Q: What chemical problem does this site on the gamma carbonic anhydrase family protein from Actinomycetota pose for a nanobody?

A: Much of it is glycine, alanine, leucine and proline, with a few polar and charged residues among them. A binder has to cover nonpolar surface while finding partners for exposed backbone groups. The structures are computed, and every effect on binding described here is a judgment from a model's assessment of the interface, with nothing measured.

Q: The target sequence is: MTEDLATIVGRGCTIGHLAHLEGCTVEDEALVGTGSIVLHEAVIGARALVGAGAVVPGRMHVPPGSMALGTPAKIREGVDTDPLILPGVKTYISRGRTFREQMRRID

The starting nanobody is: QVQLVESGGGLVQAGGSLRLSCAASGFTFGPLVMAWYRQAPGKEREWVAAINLDTDRTKYADSVKGRFTISRDNAKNTVYLQMNSLKPEDTAVYYCYVLDNGEYWGQGTQVTVSA

Predicted starting complex, target first:
């Protein structure tokens, strides 16, 4: 049996327009930039920031409070992300929760 | 190619006002966050204000709340810092910072506030 990977998005995240989340985990209060791609089994740590258009490779773990920038993304630590994480609760899209609810109903 | 052009710095007496501008161009996706930092002689660079370009939400360092306002021009990818009630301790080089797929810094503009 092939397991489908769920995308899980924590509370208070900002998910940018056209962001593509493929079976990854985005922990609380993270910001995922417009047009970015986050691949399978990647983890975006709490209050971490994924740059606009960045491509986070599969299984990459972005530490809490760090950045993932570039194509392919590289981790940038030692930057205080708190001033740059501006809550966008009214604009977030929880792709992982939506998929899980829809998958359950289909059964 | 990403370009940041800062302007609006200068010499002003305490209690005065200045308006800084940062025009950003060359982004594929457009900036995600634009911010102002400053660095006084002999001190570390410190964050001043930020704006999220998707939501227009803003955030300020405690030292400038109520005196400084960050804003943007929707048509020009330009961010402004309106600095009112300036104090000598606001004297610094002010840097524009832009975050999209990478980090970009302006060249800096000098603000000098005389007593």
């Amino acid at each position: 049996m092939t397991e489908d990977l769920a995308t899980i998005v924590g509370r208070g995240c900002t998910i940018g327009h056209l962001a593509h989340l493929e079976g990854c985990t985005v922990e609380d209060e993270a910001l995922v930039g417009t047009g970015s791609i986050v691949l399978h089994e990647a983890v975006i740590g709490a209050r971490a920031l994924v740059g606009a258009g960045a491509v986070v490779p599969g299984r990459m773990h972005v530490p809490p409070g760090s950045m993932a920038l570039g194509t392919p993304a590289k981790i940038r630590e030692g930057v205080d992300t708190d001033p740059l994480i501006l809550p966008g609760v009214k604009t977030y899209i929880s792709r992982g929760r939506t998929f899980r609810e829809q998958m359950r109903r289909i059964d | 190619q990403v370009q940041l052009v800062e302007s609006g710095g200068g010499l002003v007496q305490a209690g005065g006002s200045l308006r800084l501008s940062c025009a950003a161009s060359g982004f594929t996706f457009g900036p995600l966050v634009m911010a102002w930092y400053r660095q006084a002689p002999g001190k570390e660079r410190e964050w001043v204000a930020a704006i999220n370009l998707d939501t227009d939400r803003t955030k300020y360092a405690d030292s400038v709340k109520g005196r400084f306002t960050i804003s943007r021009d929707n048509a020009k990818n330009t961010v402004y810092l309106q600095m009112n009630s300036l104090k000598p301790e606001d004297t610094a080089v002010y840097y524009c910072y832009v975050l999209d797929n990478g980090e970009y810094w302006g060249q800096g503009t000098q603000v000098t506030v005389s007593a």

With each chain numbered sequentially, how do they meet?

A: In the model, the binder's CDR1 lies against target L31, G33, A52 and G53. CDR2 reaches target D82, L86 and P87, and framework W47 rests on target P83. CDR3 runs along target L49, A52 and L69, with its E103 forming a salt bridge to target R76. This design is our first reference, and each mutant is built on and compared with the best so far.

Q: What does L32->D + D100->S do?

A: It is predicted to bind better and becomes the reference. In CDR1, leucine lay against target L31 and G33. Aspartate keeps G33 and hydrogen bonds to both the backbone and side chain of target T34. In CDR3, serine preserves the main-chain hydrogen bond to target A52, though neighboring L99 and N101 lose some contacts. The new polar bonds may explain the gain, but removing the charge at 100 could also contribute.

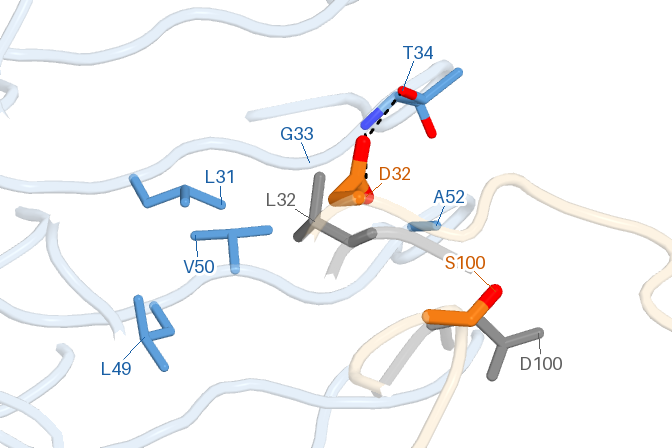
L32->D + D100->S near target L31, G33, T34 and A52, with old side chains gray, new ones orange and target residues blue. The close-ups each come from a single predicted structure, whose polar contacts are dashed; the description keeps to bonds found in a majority of the models.

Q: And A50->Y + D54->W in CDR2?

A: The modelled interaction gets far weaker, so both are dropped. A50 only grazed target P83 and L86, while D54 hydrogen bonded to target H17. The mutant has no reliable pose to inspect. Two large rings may crowd the interface, but neither can be blamed individually.

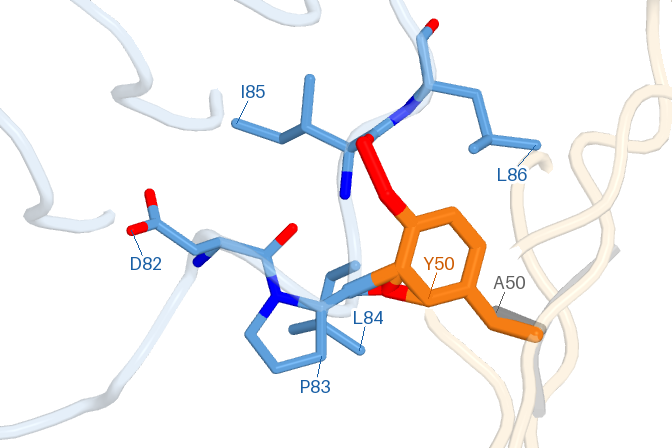
A50->Y beside target P83, L84 and L86.

Q: How does D54->I fare?

A: It comes out ahead in the prediction and is carried forward. The hydrogen bond to target H17 gives way to packing against target T14 and G16, and binder N52 gains a hydrogen bond to T14. Isoleucine probably suits the spot because it can cover the flat surface at a glycine without burying a charge.

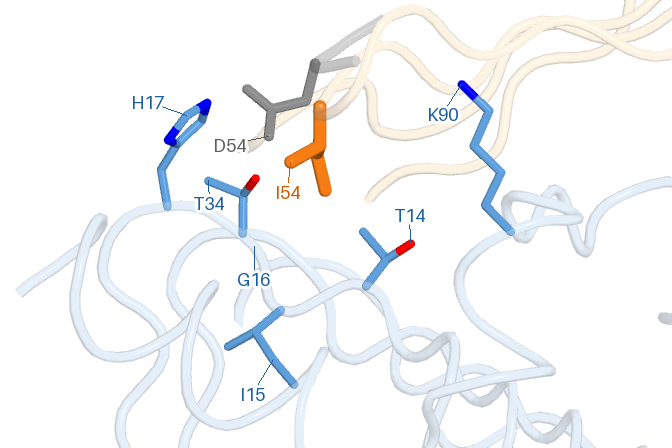
D54->I with target T14, G16 and H17.

Q: What about V33->T + S100->Y?

A: The pair is expected to hurt badly, and the reference stands. CDR1's V33 sat against target L84, which threonine hardly reaches. Tyrosine keeps the backbone bond to target A52 and adds packing there, but binder I54 loses target G16 and binder K59 loses its bond to the backbone of target I85. A hydroxyl beside leucine, a bulky ring shifting the pose, or both could be responsible.

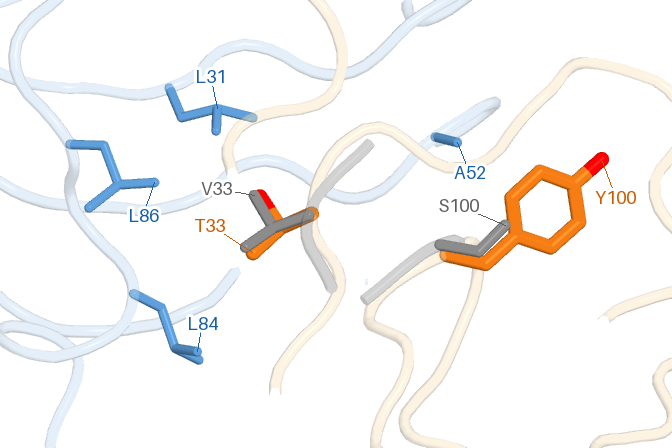
V33->T + S100->Y near target L31, A52 and L84.

Q: What happens with G30->L + S100->A?

A: Predicted binding is about the same, so neither is kept. Leucine at CDR1 position 30 only brushes target T34, much as glycine did. Alanine retains the main-chain bond to target A52, which suggests that the serine hydroxyl is dispensable.

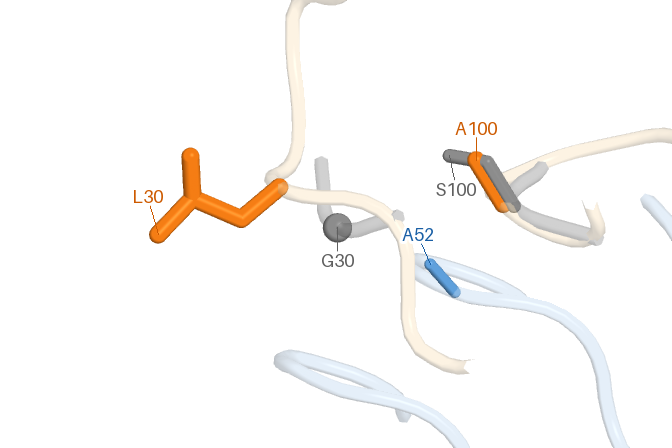
G30->L + S100->A with target A52.

Q: And Y97->I in CDR3?

A: This mutant is predicted to bind worse and is set aside. Tyrosine rested on target L84, whereas isoleucine finds no lasting contact. Binder K59 also loses its bond to target I85, and binder E103 leaves target M67. Being hydrophobic is apparently insufficient here, and the ring's reach seems to matter.

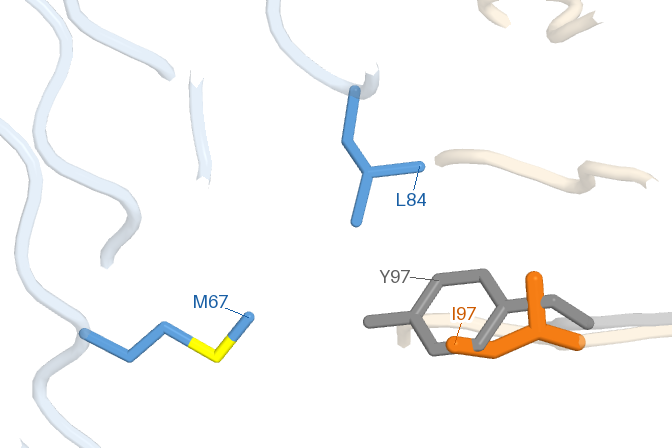
Y97->I with target M67 and L84.

Q: What does T58->S do?

A: The prediction is essentially unchanged, and threonine stays. Either residue at this CDR2 position merely skims target L86, so the methyl group probably contributes little.

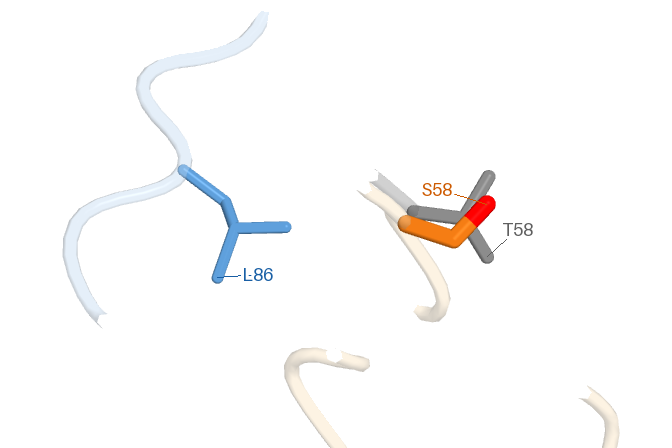
T58->S beside target L86.

Q: How about F29->I in CDR1?

A: It comes out level with the reference and is not adopted. Phenylalanine covered target G35, A52 and G53, while isoleucine covers T34, G35 and A52. This patch of small residues appears to accept an aliphatic side chain as readily as a ring.

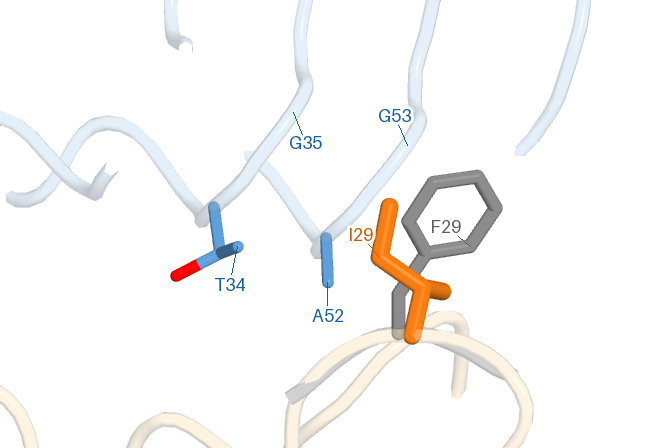
F29->I with target T34, G35, A52 and G53.

Q: What comes of G30->E + D32->L?

A: There is no clear change in predicted binding, so the reference holds. Glutamate makes no steady contact where glycine grazed target T34 and A52. Leucine gives up the hydrogen bonds to T34 but nestles against target L31, G33, G51 and A52. Binder K59 gains a salt bridge to target D82, while binder F29 and I54 each lose some packing. Nonpolar contact at 32 may therefore substitute for the polar bonds.

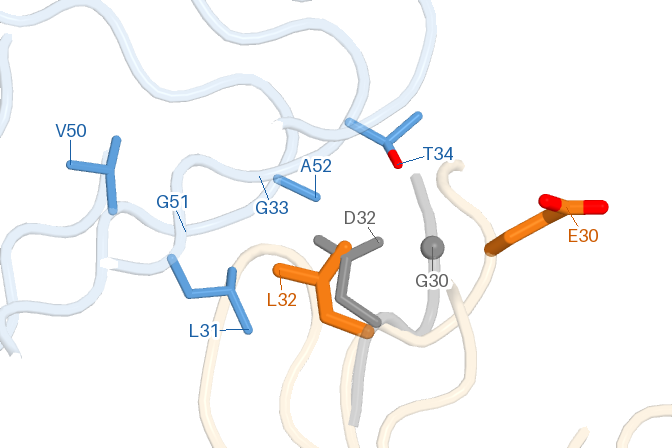
G30->E + D32->L near target L31, G33, T34, G51 and A52.

Q: And F29->L + I54->Y?

A: Together they are predicted to diminish binding, and are discarded. Leucine retains only target A52 from phenylalanine's patch. Tyrosine keeps target T14 and G16, reaches H17 and hydrogen bonds to T34. However, binder D32 stops packing on T34, and binder K59 loses its bond to target I85. The ring may be crowding D32, though the smaller residue at 29 could share the cost.

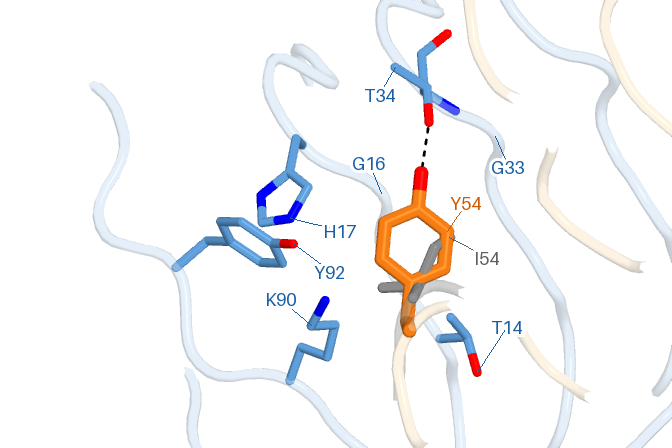
I54->Y with target T14, G16, H17 and T34.

Q: What about F29->L + N101->D?

A: The modelled interaction gets stronger, making this the new reference. Leucine again keeps just target A52, and CDR3 position 101 only grazes target A52 and L69 as either asparagine or aspartate. The contacts don't explain the gain. Since leucine is acceptable here, tyrosine at 54 looks the likelier cause of the previous setback.

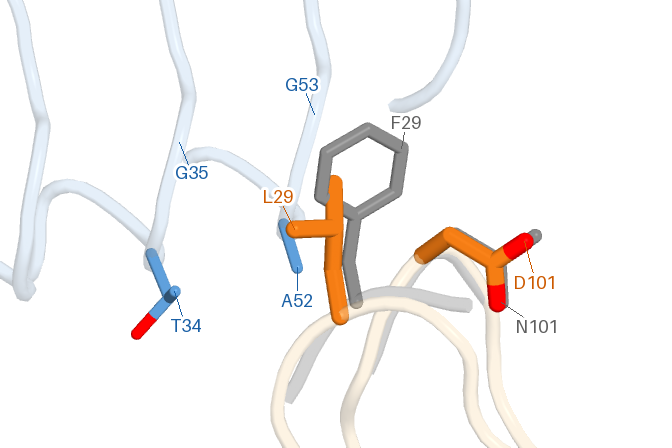
F29->L + N101->D near target T34, G35, A52 and G53.

Q: How does G30->S + V33->I fare?

A: It makes no real difference to the prediction and is left behind. Serine, like glycine, scarcely meets target T34. Isoleucine keeps valine's contact with target L84 and adds target L31, which binder D32 now touches too. Valine may already supply enough nonpolar cover.

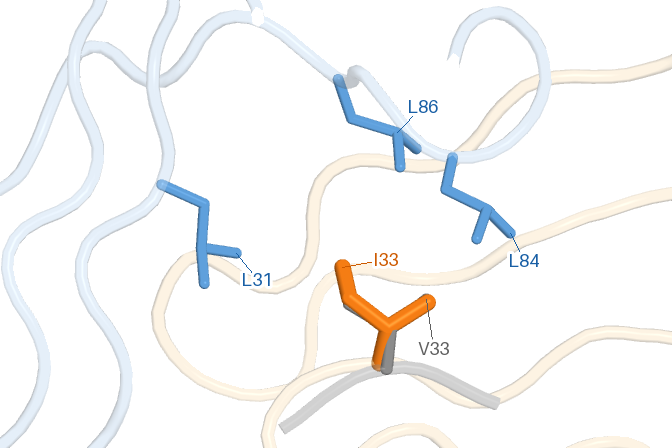
V33->I with target L31, L84 and L86.

Q: And R57->Q + S100->Q?

A: This mutant comes out behind in the prediction, so both are dropped. In CDR2, arginine lay along target L86 and G88. Glutamine touches L86 and P87 and hydrogen bonds to the backbone of P87 and G88. At 100, glutamine keeps the bond to target A52 and adds packing. Binder L29 shifts from target A52 to T34 and binder K59 pairs with target D82, but binder E103 loses its salt bridge to target R76. That loss may outweigh the added bonds.

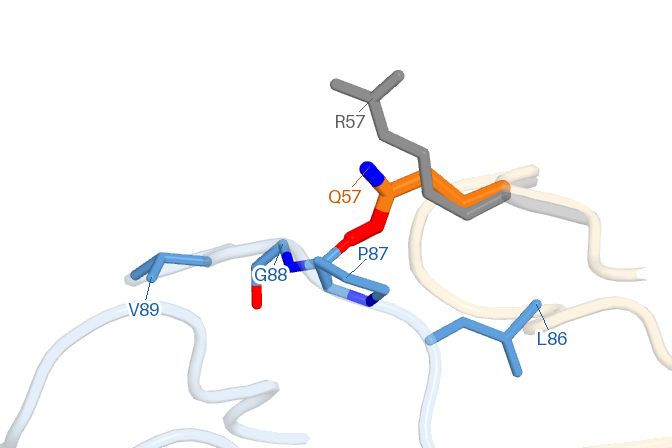
R57->Q with target L86, P87 and G88.

Q: What does N52->D + G102->S do?

A: It is expected to hurt, and the reference is retained. At CDR2 position 52, aspartate hydrogen bonds to target T14 and touches target L86 just as asparagine did. CDR3 position 102 stays at the fringe of target L69. The unchanged contacts offer no explanation, although a charge beside leucine or the loss of glycine's flexibility could be costly.

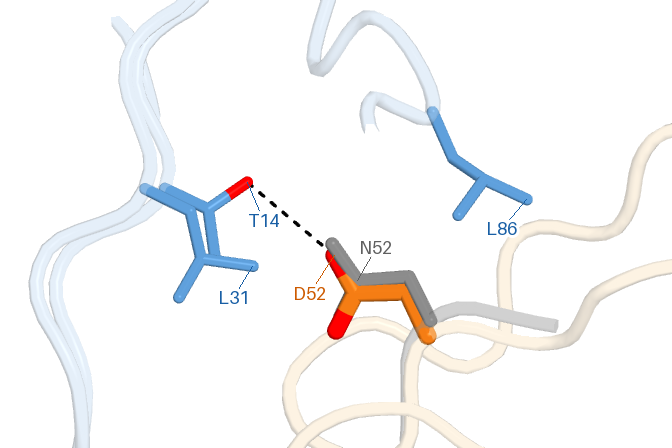
N52->D with target T14, L31 and L86.

Q: What about L99->F + D101->Y in CDR3?

A: The pair is predicted to boost binding and becomes the reference. Leucine reached target L49 and M67, while phenylalanine spreads across those plus L31, V50, G51 and L69. Tyrosine settles against target A52, which aspartate only grazed, and binder L29 gains target T34. Filling this hydrophobic patch with a ring at 99 is a plausible cause, though the two mutations are not separated.

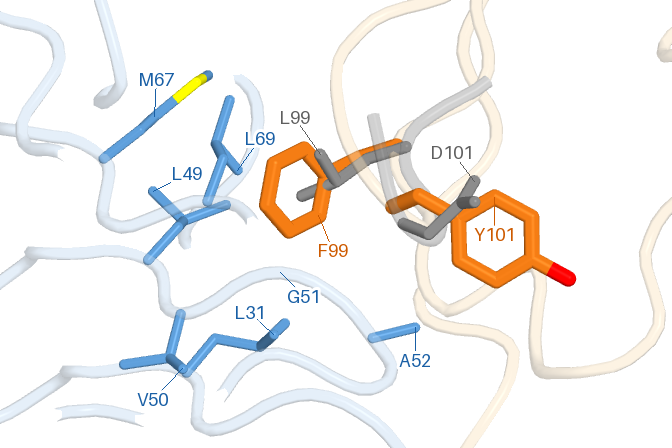
L99->F + D101->Y with target L31, L49, G51, A52, M67 and L69.

Q: And D32->A + E103->D?

A: This mutant is predicted to bind far worse, and neither mutation is kept. Alanine loses the packing on target G33 and T34 and the hydrogen bonds to T34, with nothing in exchange. The shorter acid at 103 preserves the salt bridge to target R76 but packs there instead of on target M67. Emptying position 32 seems the likelier cause, although either change could matter.

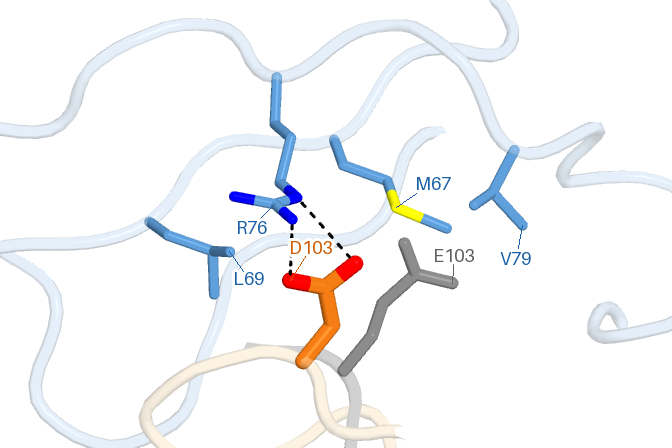
E103->D with target M67, L69 and R76.

Q: Which design is best overall?

A: The one carrying F29->L + L32->D + D54->I + L99->F + D100->S + N101->Y. It is predicted to bind far better than the start, with a confidently modelled interface. Its sequence is: QVQLVESGGGLVQAGGSLRLSCAASGFTLGPDVMAWYRQAPGKEREWVAAINLITDRTKYADSVKGRFTISRDNAKNTVYLQMNSLKPEDTAVYYCYVFSYGEYWGQGTQVTVSA

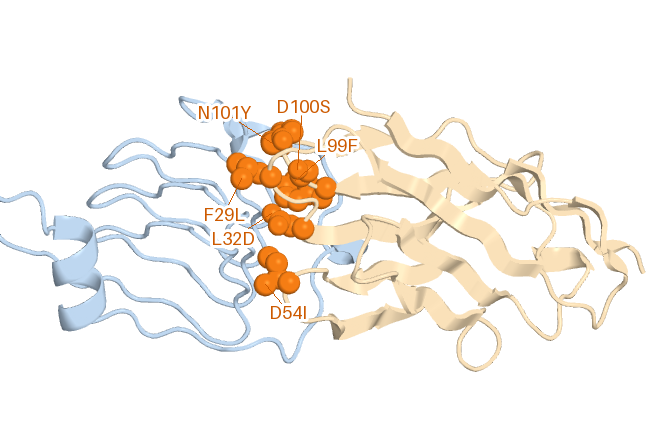
The whole final complex, with the target pale blue, the binder pale orange and side chains that differ from the start as orange spheres.

Q: So what does this target want from a binder?

A: The predictions favor nonpolar cover with a few well-placed polar groups. The clearest single-mutation evidence supports binder I54 against target T14 and G16, and binder Y97 reaching target L84. Paired mutations support F99 on the patch around target L49, M67 and L69, Y101 against target A52, and valine or isoleucine at 33. Binder position 32 seems to need a side chain that engages the target, either aspartate bonding to T34 or leucine packing nearby. Position 100 bonds through its backbone, and small serine or alanine suits it.

The favored design also keeps binder W47 on target P83, N52 bonded to target T14, R57 along target L86, K59 bonded to the target backbone, and E103 paired with target R76. Binder positions 29, 30 and 58 look tolerant of the residues tried.

The predictions argue against shortening binder Y97 to isoleucine. Less certainly, since these came in pairs, they disfavor large rings at 50 or 54, bulk at 100, alanine at 32, threonine at 33 and aspartate at 52. Extra hydrogen bonds at one position do not guarantee better predicted binding, particularly when contacts are lost elsewhere.